The target is the transcription negative regulator ChrR from Gammaproteobacteria: MLEQEALLARHQWEPLAEGVFIATLYASGEEGPRAALLHYLPGARVANHLHRGFEHILILHGSQQDGAVTYGVGDLVIHRPGTGHDILSVEGCIALGIWEKPVQF

The starting binder is a nanobody: QLQLVESGGGLVQAGGSMRLSCAASGFSNNWVMGWHRQAPGKQRELVAKIFEGSTSYDDSVKGRFTISRDNTKNTVYLQMNSLKVEDTAVYYCAAGHVLFANLWRYWGQGTQVTVSS

The predicted pose of the binder on its target:
């Protein structure tokens, strides 16, 4: 069960950017694999960034826009190294992120 | 609320030592902590950083400066030994989330270090 209230209550959230919060699940040094939950308030954005390794994003609640595409609950999105994008969440969302490497802005 | 406050700067003779402290309120262990410096007329530069005990230094300070972090006191230190006139700068404590390479999101207001000959 992936209720928004339960997800928010179960984790320690840190402010990452305006309207974007992160709950780190693990990180293996500065350059190794990491996983986190991201919580976007309605209207929040993450600025354009470059993926240095594979990025896996699973939408747990709400939705995200990546260009012209909107991803919703249950969508698993995989971004390859060398790609970049920015993200907008109009309605807000919670997503699981798993990264081989830190992203670069 | 996340806050960084530096202290410990001042005047010191060349060859001397000084320790800077950074009170890092509200930062978890998921943040890379760093010391940067800016000399007059120069760009701000990373001096040292630490994450989970792993440290990294600019070549100009290797062997002379040591960064450390005391999680029980929520404090980051920079021990500066064998100081040179060219180390004169405003020193800033900064924090960047480990997810984002080289993005220092939070900054202190700085502390002046002046090394006299």
């Amino acid at each position: 069960m992936l209720e928004q209230e339960a997800l928010l209550a179960r984790h320690q959230w840190e402010p990452l950017a305006e309207g974007v919060f992160i709950a780190t699940l693990y990180a293996s040094g500065e350059e190794g694999p990491r996983a986190a939950l991201l919580h976007y308030l309605p209207g929040a954005r993450v600025a354009n960034h470059l993926h240095r390794g594979f990025e896996h994003i699973l939408i747990l609640h709400g939705s995200q826009q990546d260009g012209a595409v909107t991803y919703g609950v249950g969508d698993l999105v995989i971004h390859r190294p060398g790609t970049g994008h920015d993200i907008l969440s109009v309605e807000g969302c919670i997503a699981l992120g798993i990264w081989e490497k830190p992203v670069q802005f | 609320q996340l806050q960084l406050v530096e202290s410990g700067g001042g005047l010191v003779q060349a060859g001397g030592s000084m320790r800077l402290s950074c009170a890092a309120s509200g930062f978890s262990n998921n943040w890379v902590m760093g010391w940067h410096r800016q000399a007059p007329g120069k760009q701000r530069e990373l001096v040292a950083k630490i994450f989970e005990g792993s440290t990294s230094y600019d070549d100009s300070v290797k062997g002379r400066f040591t960064i450390s972090r005391d999680n029980t006191k929520n404090t980051v230190y920079l021990q500066m030994n064998s100081l040179k006139v060219e180390d004169t700068a405003v020193y800033y404590c900064a924090a960047g989330h480990v997810l984002f390479a080289n993005l220092w999101r939070y900054w202190g207001q700085g502390t002046q270090v002046t090394v006299s000959s």

The site spans strands and loops of ChrR. The nanobody's CDR1 loop hydrogen-bonds to target E14, and CDR2 rests against target G29 and E30. CDR3 covers a largely hydrophobic patch that includes target L16, I22, W99, V103 and F105. Residues are numbered sequentially along each chain, not by an antibody scheme.

All structures and binding outcomes here are computed predictions, with nothing measured in an assay. Each round mutates the baseline, meaning the best design so far, and is compared with it.

## Round 1

What does M33L/F100I do to the starting design?

Prediction: The pair is helpful and becomes the baseline. Binder position 33, in CDR1, makes no steady target contact before or after. In CDR3, I100 keeps the phenylalanine's packing against target L16 and F105 but gives up V103, while binder L99 gains contact with target L16. The smaller side chain may let the loop settle better, though neither mutation can take the credit alone.

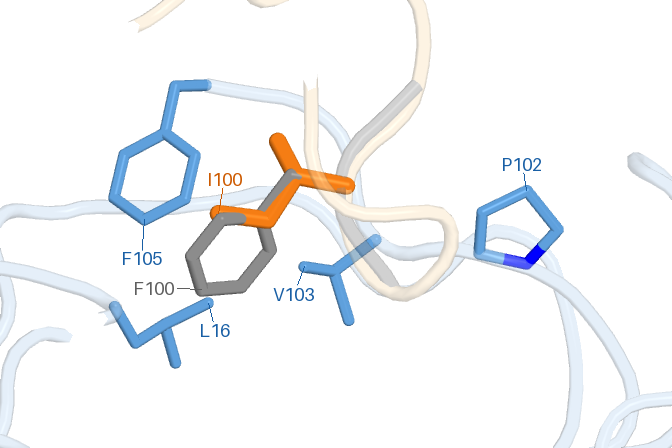
F100I beside target L16, P102, V103 and F105, with the old side chain gray, the new one orange and the target residues blue. Here and below, any dashes link polar atoms that lie close in one sampled model; the text counts only contacts that most of the models share.

## Round 2

How does N30S in CDR1 fare?

Prediction: It ranks about the same, so the baseline keeps N30. Serine lies against target T24 just as asparagine does. Elsewhere, binder S28 gains a backbone hydrogen bond to target E14, and target L16 gains contact with binder R105 while losing binder L99. These shifts bring no net advantage.

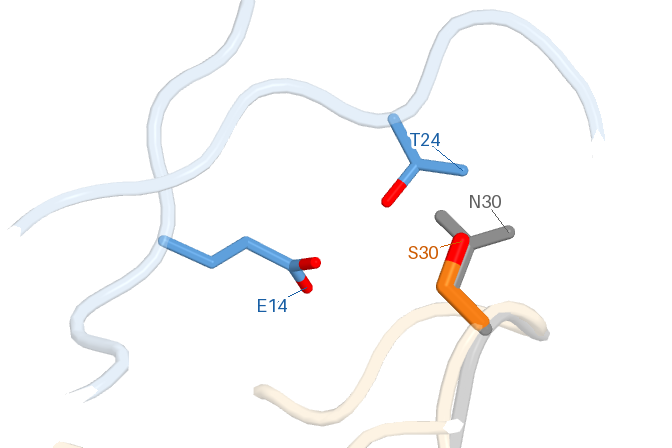
N30S near target E14 and T24.

## Round 3

What happens with N30D/I100F?

Prediction: The calculation strongly disfavors the pair, and it is dropped. D30 still touches target T24 but places a negative charge near target E14. F100 restores the starting contact with target V103. Repulsion between the carboxylates is a plausible cause, although reversing F100I may also contribute.

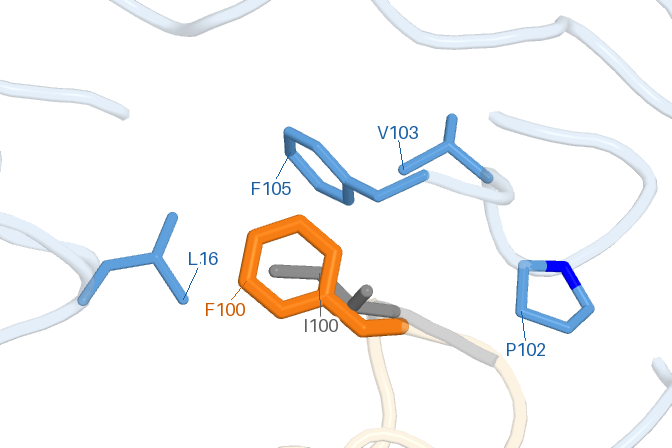
I100F among target L16, P102, V103 and F105.

## Round 4

What is the effect of W31N in CDR1?

Prediction: The design is a far poorer predicted binder, and W31 stays. Tryptophan both lies against target E14 and hydrogen-bonds to it. With asparagine, the model cannot place the binder reliably, so there are no new contacts to interpret. A small amide probably cannot replace the broad indole surface.

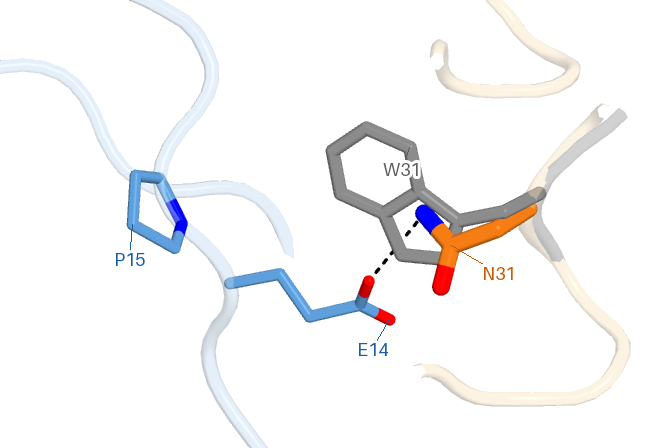
W31N beside target E14 and P15.

## Round 5

How does the design respond to F51L in CDR2?

Prediction: It ranks far lower, so F51 is retained. The phenylalanine ring rests on the target loop at G29 and E30, whereas the leucine variant yields no trustworthy binding geometry. Glycine leaves the backbone exposed, and a flat ring may cover it better than a branched side chain.

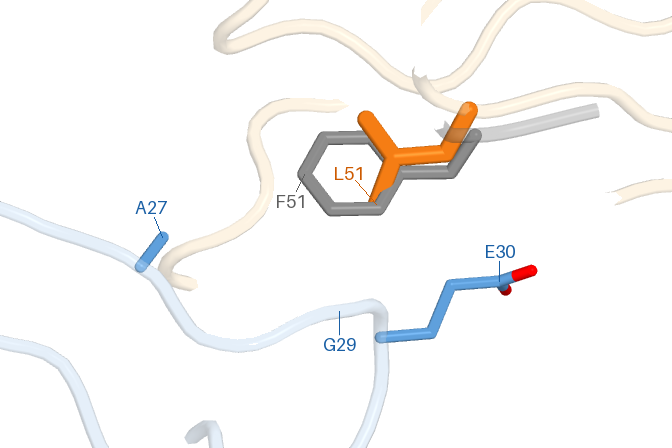
F51L near target A27, G29 and E30.

## Round 6

What comes of the charge reversal E52R in CDR2?

Prediction: The modelled interaction gets stronger, and R52 joins the baseline. Glutamate hydrogen-bonds to the backbone of target G29, while arginine bonds to the backbone of target A27 instead. Its long side chain is well suited to donating a hydrogen bond to a carbonyl, and its positive charge may also suit the neighborhood of target E30.

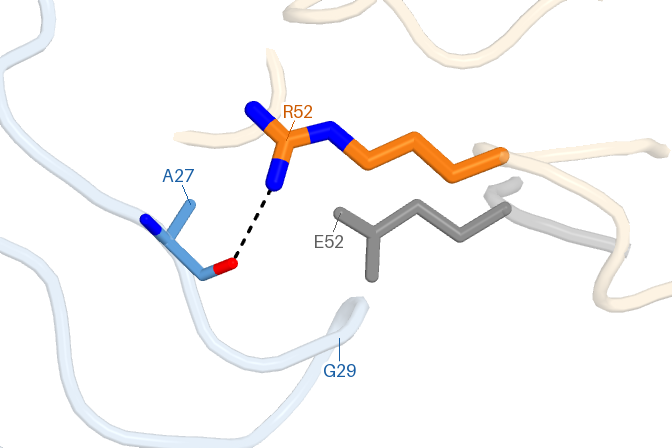
E52R with target A27 and G29.

## Round 7

Where does L99R in CDR3 rank?

Prediction: It ranks lower and is set aside. Both residues pack against target L16, I22 and W99 and pair their backbone with target V103. Arginine loses contact with target R34 but adds packing on V103 and a salt bridge to target E55, while binder H97 gains a hydrogen bond to target E14. The cost of burying a charge in this hydrophobic patch probably outweighs those additions.

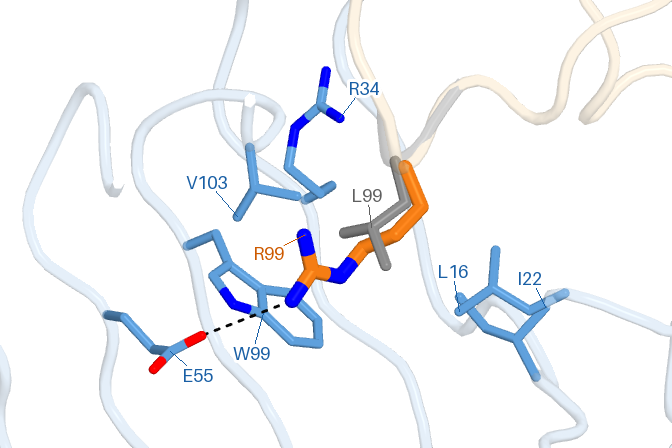
L99R among target L16, I22, R34, E55, W99 and V103.

## Round 8

What does I100W change?

Prediction: The mutation is harmless but brings no gain, so I100 remains. Tryptophan keeps target L16 and F105 and also reaches V103. Binder N30 gains a hydrogen bond to target E14, and binder A101 meets target Q104. However, target L16 loses its packing with binder L99 and its backbone hydrogen bond with binder R105. The gains and losses appear to cancel.

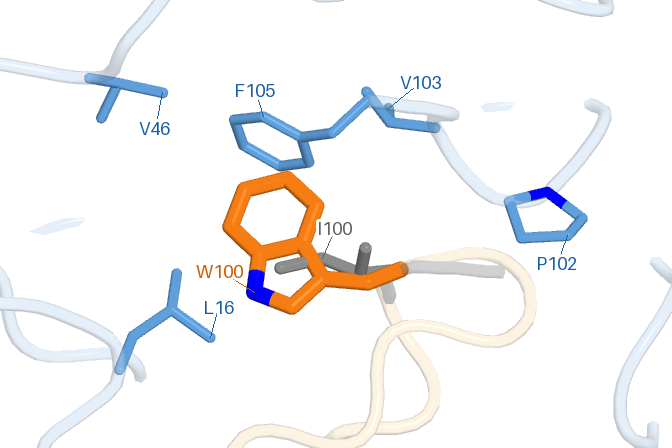
I100W beside target L16, V46, P102, V103 and F105.

## Round 9

How does N30S fare now that the baseline carries R52?

Prediction: The modelled interaction is essentially unchanged, and N30 is kept. Either side chain packs against target T24, with no contacts changing elsewhere. This position seems to accept either of these small, neutral polar residues.

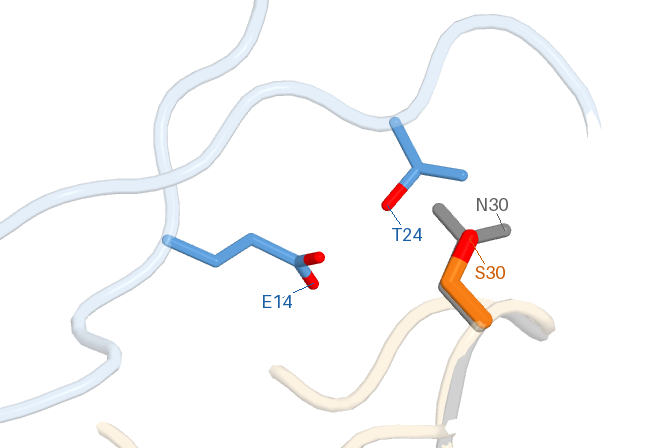
N30S alongside target E14 and T24.

## Round 10

What follows from R52W in the binder's CDR2?

Prediction: The mutation is very harmful and is discarded. Arginine's hydrogen bond to the backbone of target A27 disappears, and tryptophan finds no lasting partner. Both glutamate and arginine reach the target backbone from here, which suggests that a flexible polar side chain matters more than bulk.

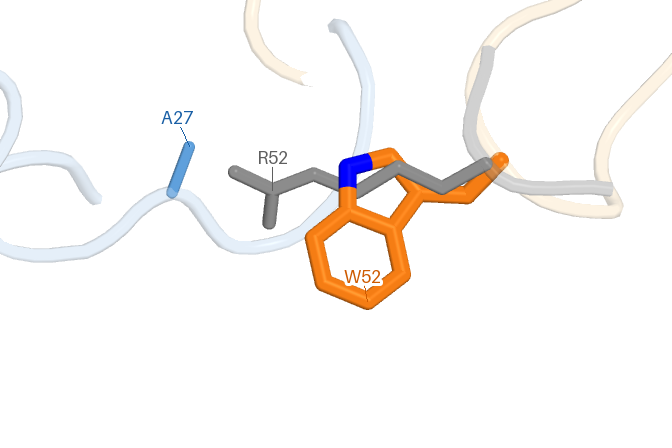
R52W near target A27.

## Round 11

How does the calculation treat S28M in CDR1?

Prediction: It is heavily disfavored, leaving S28 in place. Serine hydrogen-bonds to target E14, whereas methionine makes no steady contact. Binder L2, in the framework, also loses its packing against target P15. A new hydrogen bond from binder N30 to target E14 apparently cannot make up for these losses.

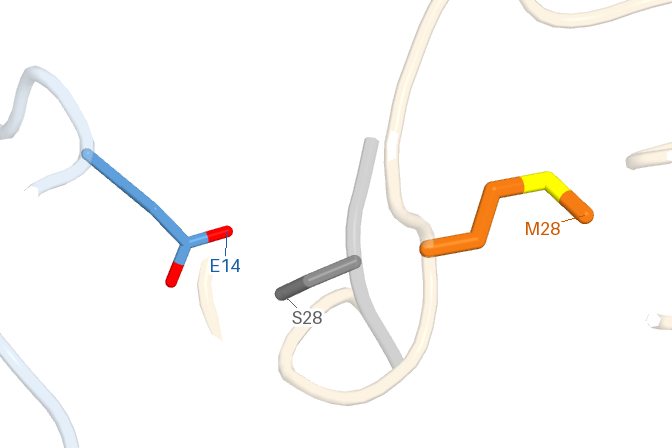
S28M beside target E14.

## Round 12

What does Y106L do at the end of CDR3?

Prediction: The modelled interaction gets weaker, so Y106 stays. Tyrosine only grazes target P15, and leucine has no persistent contact. The neighboring binder R105 loses its hydrogen bond to the backbone of target L16. Direct contact explains little here, but the tyrosine may help hold the loop in shape.

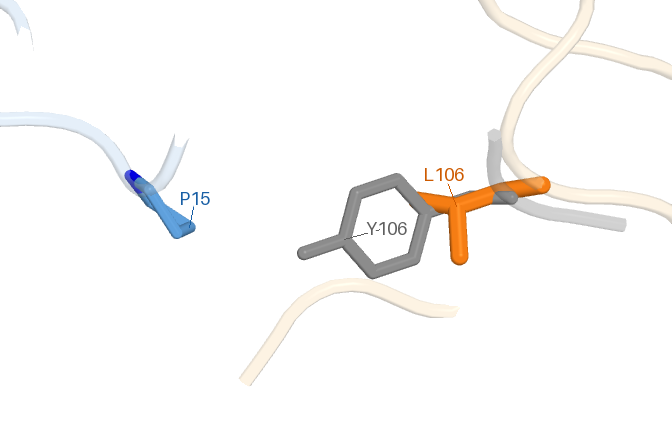
Y106L near target P15.

## Round 13

What does F51L do with binder R52 next to it?

Prediction: It gives a poorer predicted binder and is not adopted. This time leucine occupies the same place as phenylalanine, against target G29 and E30, and binder V98 gains contact with target A27. The list of partners does not explain the drop, though both tests are consistent with a preference for a flat ring.

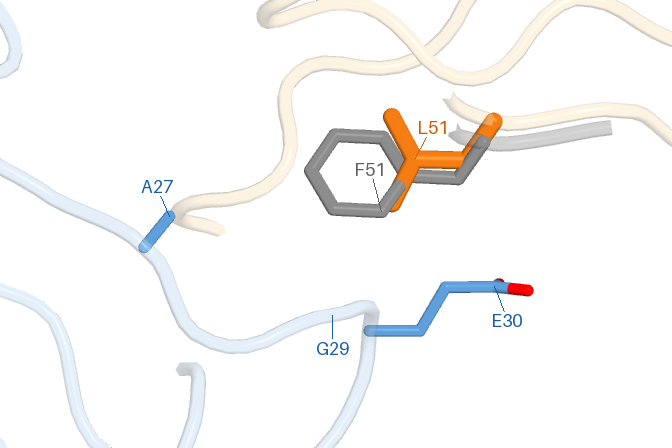
F51L alongside target A27, G29 and E30.

## Round 14

How does R105W in CDR3 compare with the baseline?

Prediction: The variant ranks lower, and R105 is retained. Arginine's hydrogen bond to the backbone of target L16 gives way to tryptophan packing on target A17. Binder W31 also stops packing against target E14, so the bulky ring may disturb how the neighboring CDR1 sits.

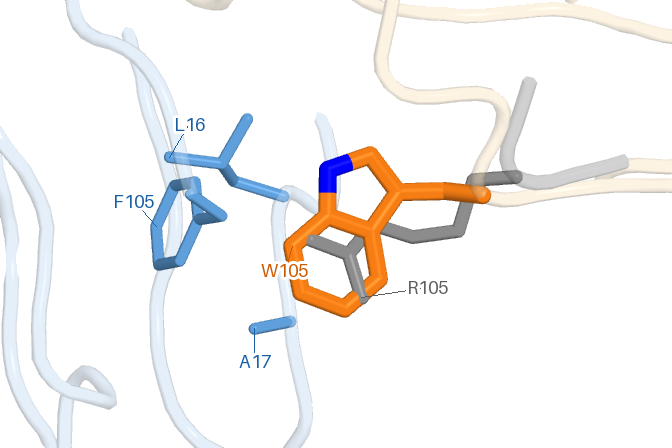
R105W with target L16, A17 and F105.

## Round 15

What happens when G96R adds a side chain in CDR3?

Prediction: The calculation favors it, and R96 enters the baseline. Glycine makes no steady target contact, but arginine forms a salt bridge with target E30, which already pairs with binder K49. Farther along the loop, binder N102 gains packing on target Q104 and a hydrogen bond to the backbone of target F105. The charge pair may therefore also help seat the rest of CDR3.

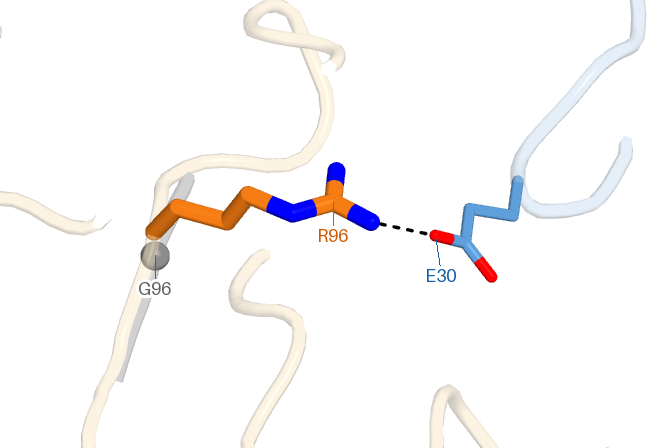
G96R beside target E30.

## Round 16

What is the outcome of R96S?

Prediction: The modelled interaction becomes much weaker, so R96 stays. Serine does not engage the target, and the salt bridge to target E30 is lost along with binder N102's contacts to target Q104 and F105. These interactions arrive and leave together, supporting the idea that they depend on arginine's reach and charge.

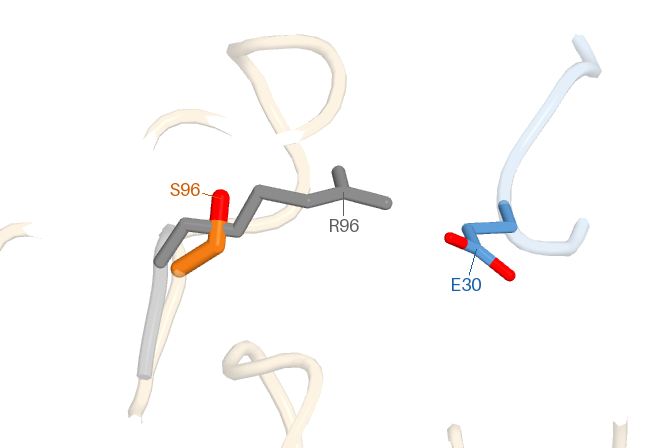
R96S near target E30.

## Round 17

How does the combination W31A/V98E perform?

Prediction: The pair is harmful and is not carried forward. A31 loses tryptophan's packing and hydrogen bond with target E14. V98 touches target E30 and makes a backbone hydrogen bond to target R34, whereas E98 touches target A27 and forms a salt bridge with R34. Binder V32 also loses contact with target E30. Removing the indole is a likely cost, given W31N, but the effect of V98E alone is unknown.

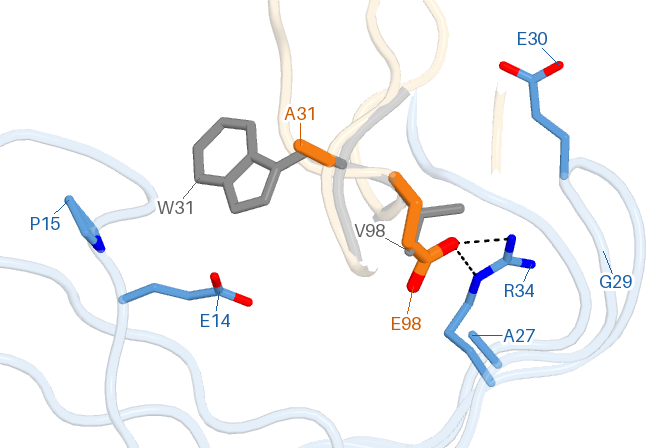
W31A/V98E with target E14, P15, A27, G29, E30 and R34.

## Round 18

What results from S28K/N102Q?

Prediction: The design is a poorer predicted binder, and the baseline holds. K28 merely brushes target Q12 and E14, losing serine's hydrogen bond to E14. Q102 only skims target Q104, whereas asparagine packs against Q104 and F105 and bonds to the F105 backbone. Both longer side chains seem to fit less well, but their costs cannot be separated.

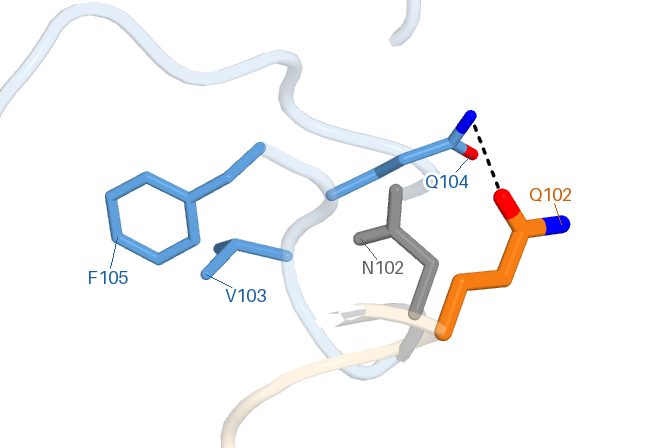
N102Q beside target V103, Q104 and F105.

## Round 19

Where does R105N leave the design?

Prediction: It ranks about level with the baseline, which keeps R105. Arginine hydrogen-bonds to the backbone of target L16 and lies against target A17, while asparagine makes no steady contact. Those interactions thus appear dispensable, suggesting that R105W suffers more from the added ring than from the missing arginine.

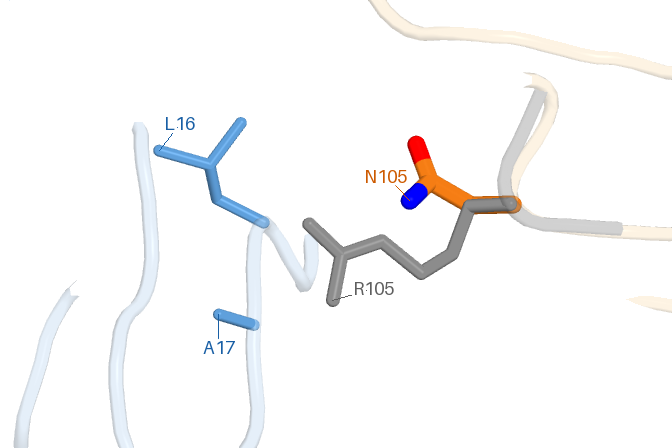
R105N near target L16 and A17.

## The final design

The best design carries M33L/E52R/G96R/F100I. It ranks far higher than the start, and its interface is predicted with confidence.

Its sequence is: QLQLVESGGGLVQAGGSMRLSCAASGFSNNWVLGWHRQAPGKQRELVAKIFRGSTSYDDSVKGRFTISRDNTKNTVYLQMNSLKVEDTAVYYCAARHVLIANLWRYWGQGTQVTVSS

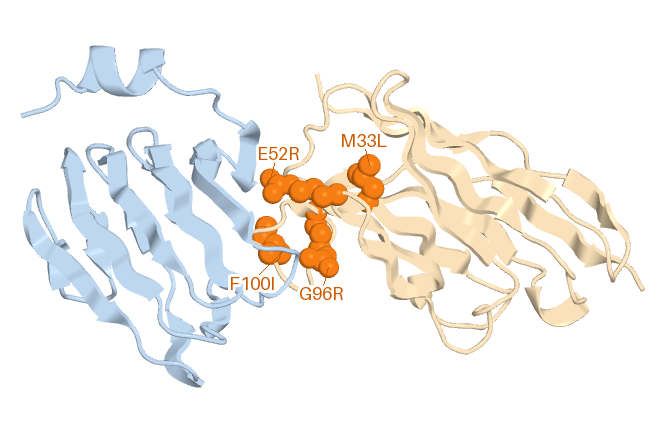
The whole final complex, with the target pale blue, the binder pale orange and the side chains that differ from the start as orange spheres.

## What ChrR wants from a binder

Around the target's A27 to E30 segment, the predictions favor long, positively charged side chains and an aromatic ring. Binder K49 and R96 pair with target E30, binder R52 reaches the backbone of target A27, and binder F51 covers target G29 and E30. Leucine at binder position 51, tryptophan at 52 and serine at 96 are all disfavored.

At target E14, the predictions favor neutral hydrogen-bond donors: a small serine at binder position 28 and a broad tryptophan at 31. Position 30 accepts asparagine or serine, while an acid there is suspect, though tested only in a pair.

On the hydrophobic patch, the favored binder has leucine at 99 and a nonpolar residue at 100, where isoleucine and tryptophan rank alike. The backbones of binder L99 and A101 pair with target V103, and binder N102 extends the contact to target Q104 and F105. At the edge, binder position 105 tolerates arginine or asparagine, and tyrosine is preferred to leucine at 106 despite its scant contact.

The predictions argue against burying a charge at binder position 99, lengthening the side chain at 28 or placing tryptophan at 105. An added salt bridge is no guarantee: arginine is favored at 96, where it replaces a glycine, and disfavored at 99, where it replaces a well-packed leucine.